# Nanobody recognition of a DUF234 domain

This site on a DUF234 domain-containing protein from an unclassified Syntrophus poses a mixed chemical problem. Aromatic rings, charged side chains and the edge of a β-strand lie close together, so a binder must cover nonpolar surface while keeping polar groups paired or in water.

Target sequence: MWIAETFDQFVAAAYEEVCREKCFSLMKEGRMAFTAIGRWWDRNEEADIVALDEEGGTAWFGECKWSRNKVGIDVYEDLVRKAGLVTWRAGVRRDRFILFSRSGFTEAMTARALQDGVLLK

Starting nanobody: QVQLVESGGGVVQTGDSLMLSCTVSGHTSSIKAMGWFRQTPRKQREFVAAISRSGGSTIYGNSVKGRFTVSRDNAKNMVYLRMNSLKPEDTAVYFCAVLAILGLNPGGGLELIYWGQGTQVTVSS

Backbone model:
Amino acid sequence: MWIAETFDQFVAAAYEEVCREKCFSLMKEGRMAFTAIGRWWDRNEEADIVALDEEGGTAWFGECKWSRNKVGIDVYEDLVRKAGLVTWRAGVRRDRFILFSRSGFTEAMTARALQDGVLLK
Amino acid sequence: QVQLVESGGGVVQTGDSLMLSCTVSGHTSSIKAMGWFRQTPRKQREFVAAISRSGGSTIYGNSVKGRFTVSRDNAKNMVYLRMNSLKPEDTAVYFCAVLAILGLNPGGGLELIYWGQGTQVTVSS
């Protein structure tokens, strides 16, 4: 059980995750930099994407939404709250945010992303 | 945190063997598994092989099963990929990768795959 779950996580995290594939493409384009990428959890909380740029001191936090609903500000604000719970270099790191949506983003989220420098994909 | 350095890439002929090495350094106590992926320009990263931290379990991608062997040296913090019977299709950038789980709290953590910069393997016909 534990071996299968660990190897499945290893393969799935790097092989079949569409949003993580997009992160690698963004890195090739120079829009993201990271040496590690994965996910975060704490009890019932999860963030779909955490990408760490250890040399640059930046943590990227992301959500990958596949629903038919447009992604709004509530998703972003919840992600910011969760980022505040992550202790990796807390207080000295720079936080960056990315949202992936199958169905797009609300006008309010698009405006907020322009203001805050959030990547929308 | 965790640093990975690959070596051993190069240009070889069809049918040749090659061994890749990866030195794993930094905060290695969090590592659960180590392995190899590869990438060509047209495809996403393809899983090649992985080995558990203990060394007791291995898994291979279907395209390399029977030809490639992953192994490790815990004393040296090294992971290896022995590639036999190489084919032109094996041409790719090979990346060392490690799965780490950082226990941030009793009920939570951070699950990360760390990636090396890659080493080129080119198999000529």

All structures and changes in binding described here come from computation, not experiment. Each trial is compared with the baseline, the best design up to that point. Residues are numbered sequentially along each chain, not by an antibody scheme.

## CDR3 along the target strand

Trial 1 combines the CDR3 substitutions A97M, L112W and Y114F, and predicted affinity falls sharply. In the starting design, A97 rests against target F10, L112 against target A36, I37 and L52, and Y114 contacts target A36 while hydrogen bonding to E54. The variant cannot be placed reliably, so its contacts are unknown. Crowding by two larger side chains or loss of the tyrosine hydroxyl could be responsible. The starting design remains the baseline.

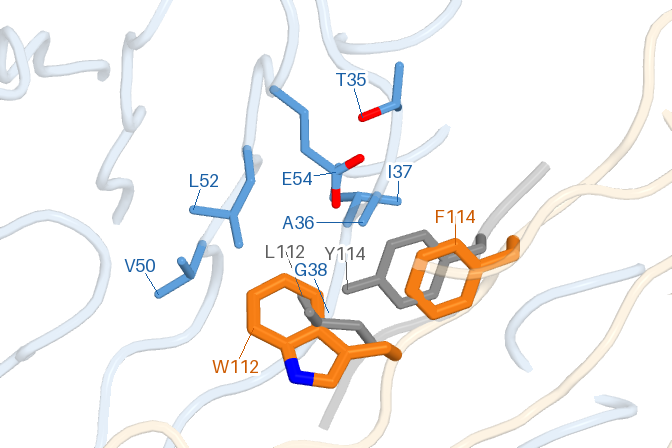
L112W and Y114F near target A36, I37, L52 and E54, with old side chains in gray, new ones in orange and target residues in blue. The close-ups each come from a single predicted structure, whose polar contacts are dashed; the text follows the consensus of the predictions, so the two can differ.

Trial 2 makes G108A in CDR3, and the modelled interface improves. The glycine only grazes target W41 and D42, whereas alanine settles against D42. The methyl group may supply useful contact, restrict a flexible loop, or both. A108 enters the baseline.

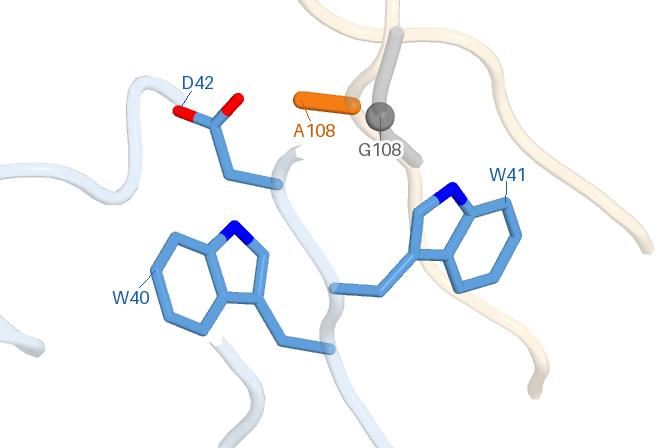
G108A beside target W40, W41 and D42.

Trial 3 reverses a CDR3 charge with E111R, and predicted affinity is essentially unchanged. The glutamate forms a salt bridge with target R39. Arginine pairs with target E16 instead, but approaches the positive charges of R20 and R39. Both residues keep a backbone hydrogen bond with R39, and the side-chain gains and losses plausibly cancel. The baseline retains E111.

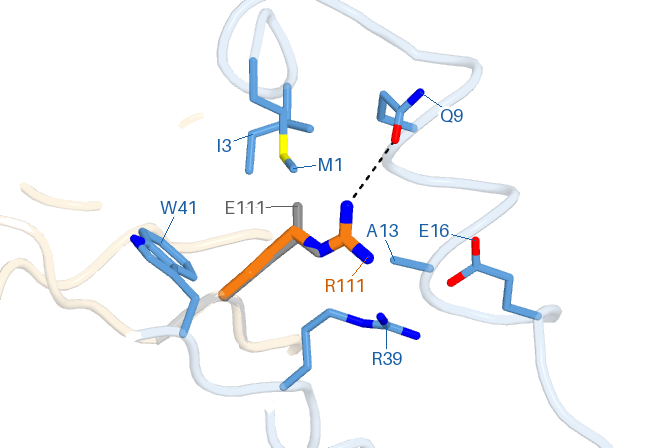
E111R among target Q9, E16, R39 and W41.

Trial 4 pairs L99E with E111D in CDR3, and predicted affinity rises. L99 contacts target F10, while E99 reaches both Q9 and F10. The shorter D111 gives up the salt bridge to target R39, keeps the backbone bond and lies against Q9. Elsewhere, binder I113 gains contact with target I37 and binder W115 with F34 and T35, although other contacts lapse. Both new acids sit near target D8, so better packing may outweigh some repulsion. Neither substitution can be credited alone, and both carry forward.

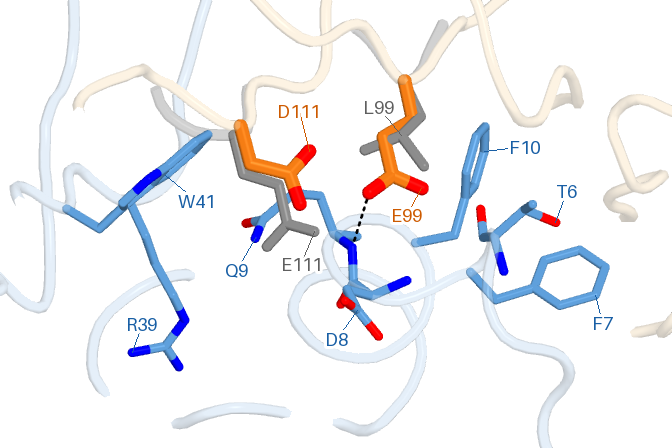
L99E and E111D with target D8, Q9, F10 and R39.

## The CDR3 tip and its flanks

Trial 5 restores glycine with A108G, which is expected to hurt. Close contact with target D42 fades, and binder L104 loses target W88. New hydrogen bonds from binder S52 and S54 to target E5 apparently do not compensate. The result agrees with trial 2, and A108 stays.

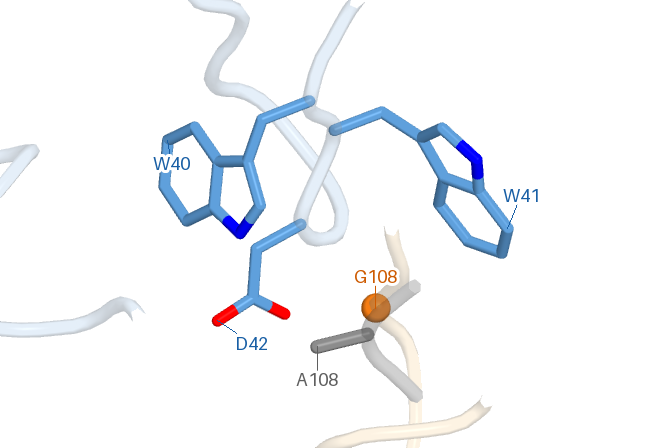
A108G next to target W40, W41 and D42.

Trial 6 introduces L104F in CDR3, and the predicted effect is strongly negative. Leucine nestles against target W88, but phenylalanine loses that contact and only brushes T87. Both side chains are hydrophobic, which suggests that the rigid ring has the wrong shape for this spot. The baseline keeps L104.

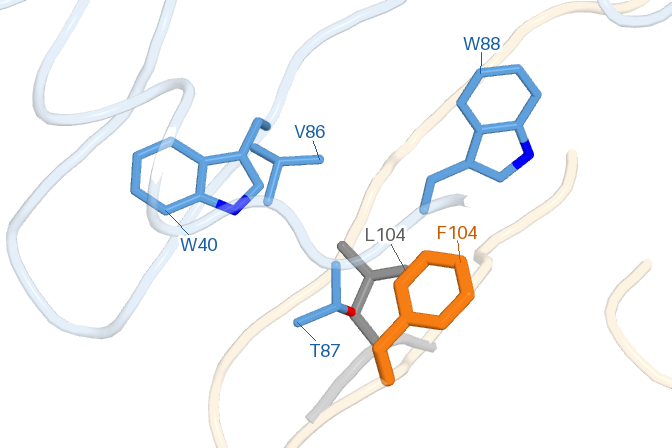
L104F near target W40, V86, T87 and W88.

Trial 7, I113F in CDR3, leaves predicted affinity about level. Phenylalanine preserves isoleucine's contacts with target Q9, F10 and I37, along with the backbone hydrogen bond to I37. The position seems to accommodate a larger nonpolar group without profiting from it, and I113 is retained.

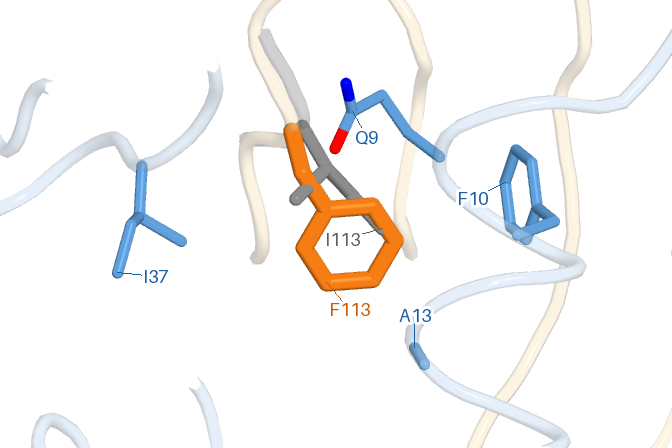
I113F with target Q9, F10, A13 and I37.

In trial 8, G107R and G109K replace two CDR3 glycines, and the modelled interface deteriorates markedly. G107 hydrogen bonds through its backbone to target W41 and R43. Arginine loses both bonds, gaining a salt bridge to target D42 but also approaching the positive R43. K109 keeps its backbone bond with target W41 and adds contact there. The lost bonds offer a plausible explanation, since glycine permits conformations that other residues resist, but either substitution could contribute. Neither is kept.

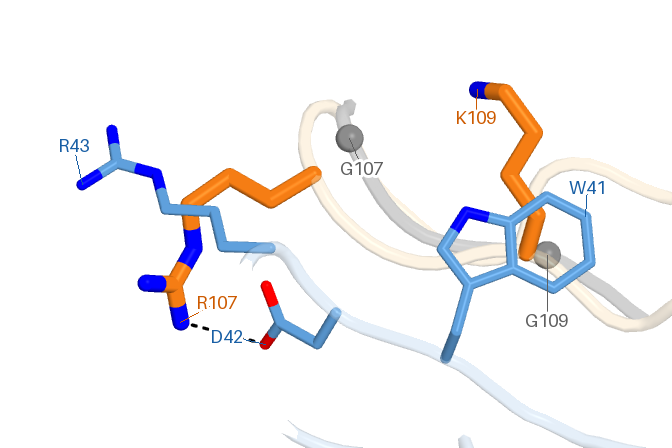
G107R and G109K alongside target W41, D42 and R43.

Trial 9 tests L104V, and predicted affinity falls. Like phenylalanine, the shorter valine loses target W88 and makes only glancing contact with T87. With a larger and a smaller side chain both faring worse, leucine's particular reach and branching appear to matter. L104 stays.

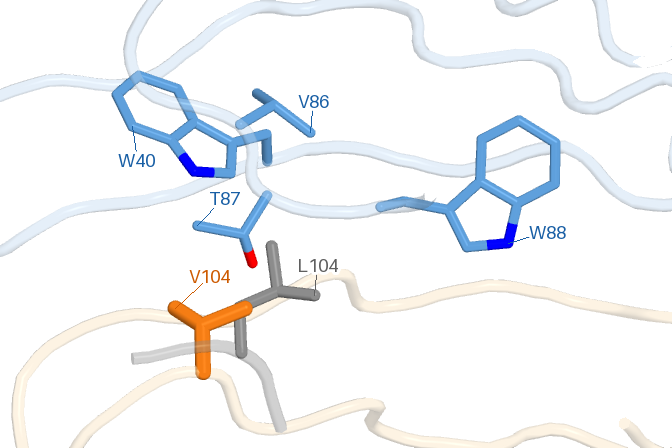
L104V beside target W40, V86, T87 and W88.

Trial 10 combines S57Y in CDR2 with I101D and L110V in CDR3, a set expected to hurt greatly. In the baseline, S57 touches target F7, I101 meets target W41, and L110 fits among target W40, V50 and W88. No dependable arrangement emerges for the variant. Added bulk, a charge beside tryptophan and a shortened hydrophobic side chain are all possible causes, and all three substitutions are dropped.

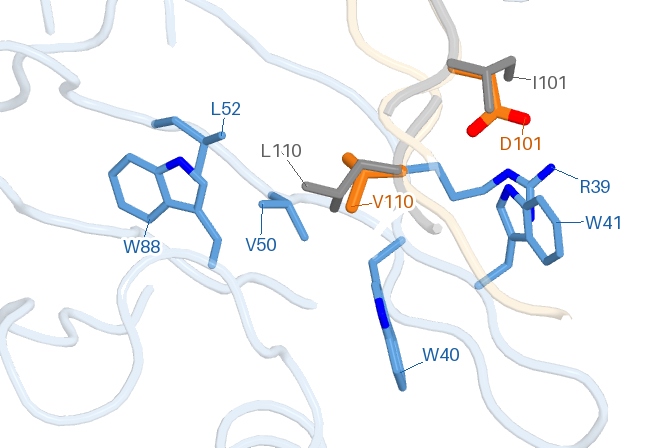
I101D and L110V with target W40, W41, V50 and W88.

Trial 11 joins L104M to D111S, and predicted affinity falls steeply. Methionine trades leucine's contact with target W88 for W40, V86 and T87. Serine removes the repulsion with target D8, hydrogen bonds to Q9 and keeps the backbone bond to R39. These reasonable-looking contacts do not readily explain so large a drop. Loss of W88 recurs with every replacement of L104, although its effect is not isolated here. The baseline is unchanged.

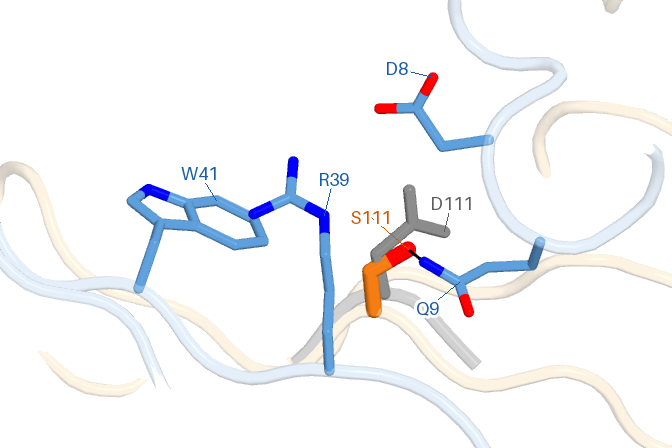
D111S among target D8, Q9, R39 and W41.

## Around target F7, F10 and W41

Trial 12 makes S52R in CDR2, and the predicted effect is positive. Serine and arginine both contact target F7, while binder S57 loses its contact with that ring. Arginine's long side chain may cover the ring better, but no new salt bridge or hydrogen bond appears, and the contacts leave the gain unexplained. R52 joins the baseline.

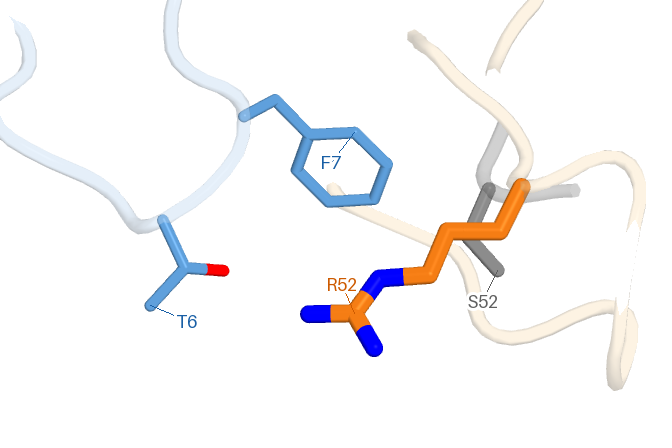
S52R beside target T6 and F7.

With I113T in trial 13, the modelled interface deteriorates. Threonine keeps the backbone bond to target I37 but loses isoleucine's packing against Q9, F10 and I37. The nanobody also shifts, separating binder A33 from target F7 and F10, and binder F37 from F10. Given the neutral phenylalanine variant, this suggests that position 113 needs nonpolar bulk to seat the surrounding interface. I113 remains.

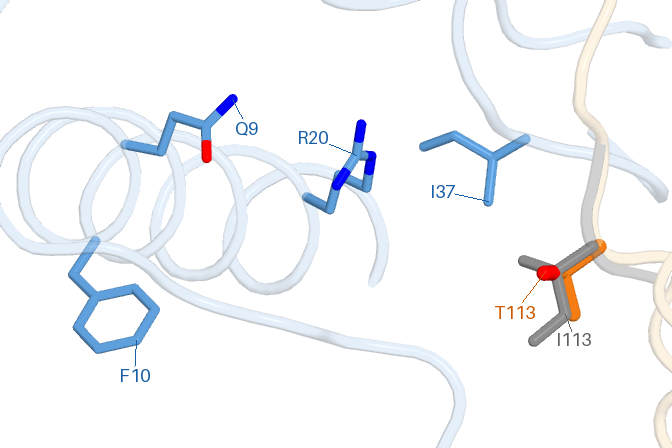
I113T near target Q9, F10, R20 and I37.

Trial 14 combines G103L, N105T and A108G in CDR3, and predicted affinity rises. G103 has no consistent partner, whereas leucine lies against target W41. The hydrogen bond from binder position 105 moves from target T87 to D42, and G108 again only skims W41 and D42. Because A108G alone is unfavorable in trial 5, the gain probably comes from one or both of the other substitutions, though glycine may behave differently in the altered loop. All three carry forward.

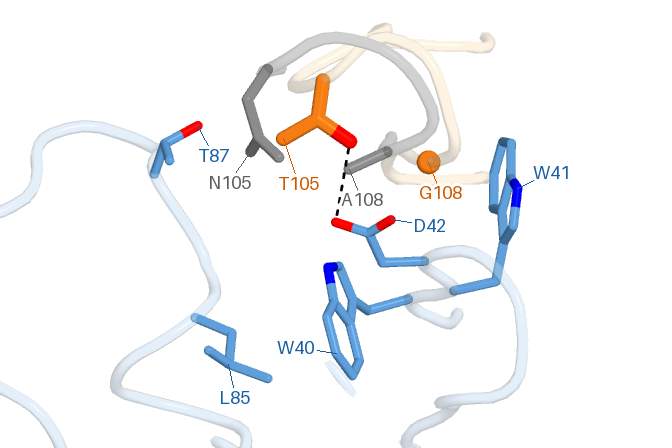
N105T and A108G with target W41, D42 and T87.

Trial 15 applies R52S, E99G and D111E, and the predicted effect is negative. S52 still touches target F7, and E111 restores the salt bridge with target R39. G99, however, surrenders glutamate's packing against target D8, Q9 and F10 and its hydrogen bond to the Q9 backbone. Binder I113 also loses packing against target Q9 and I37. Removing the side chain at 99 is a plausible cause, but the trial also undoes the favorable S52R. None is adopted.

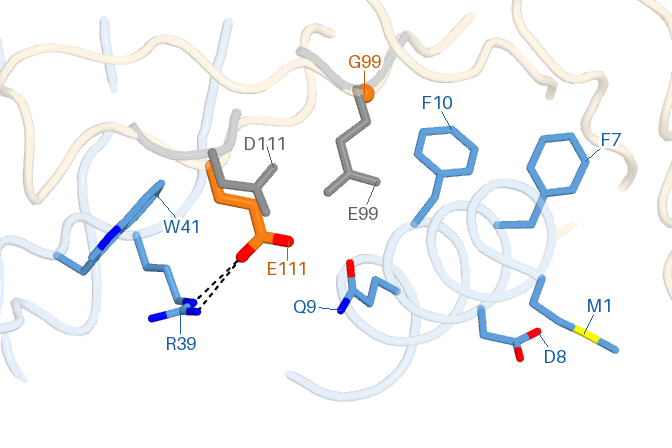
E99G and D111E among target D8, Q9, F10 and R39.

## The whole interface

The best design comes from trial 14. It differs from the start by S52R, L99E, G103L, N105T and E111D, with much higher predicted affinity and a confidently modelled interface.

Final nanobody: QVQLVESGGGVVQTGDSLMLSCTVSGHTSSIKAMGWFRQTPRKQREFVAAIRRSGGSTIYGNSVKGRFTVSRDNAKNMVYLRMNSLKPEDTAVYFCAVEAILLLTPGGGLDLIYWGQGTQVTVSS

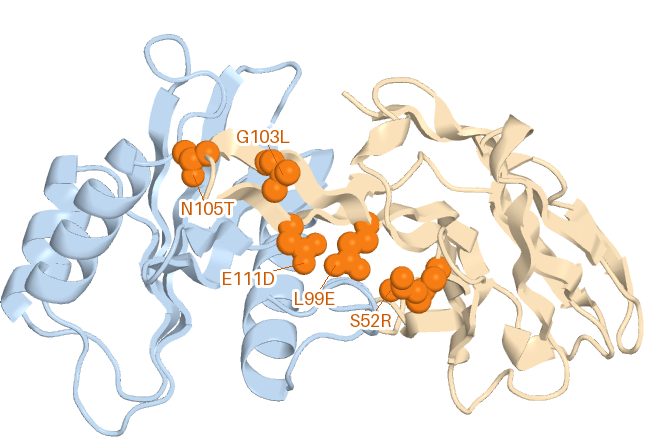
The final complex, with the target in pale blue, the binder in pale orange and side chains that differ from the start as orange spheres.

The predictions favor a CDR3 that pairs its backbone with the target's, joining binder G107, G109, D111 and I113 to target R43, W41, R39 and I37, respectively. Nonpolar side chains flank this pairing: binder L103 meets target W41, L104 meets W88, and L110 meets W40, V50 and W88. Binder A33, A50 and R52 cover target F7, while F37, F47, E99 and I113 gather around target F10. Framework W115 lies against target F24 and the adjacent strand.

The preferred side chains are leucine at 104, a substantial hydrophobic residue at 113, and arginine over serine at 52. E99 with D111, and L103 with T105, are supported only in combination, and a salt bridge to target R39 appears dispensable. The predictions disfavor losing contact with target W88, placing a small polar residue at 113, or exchanging glycines 107 and 109 together for long cationic residues. Added bulk at 97 and 112, an acid at 101 and a shorter side chain at 110 also warrant caution, although none is tested alone.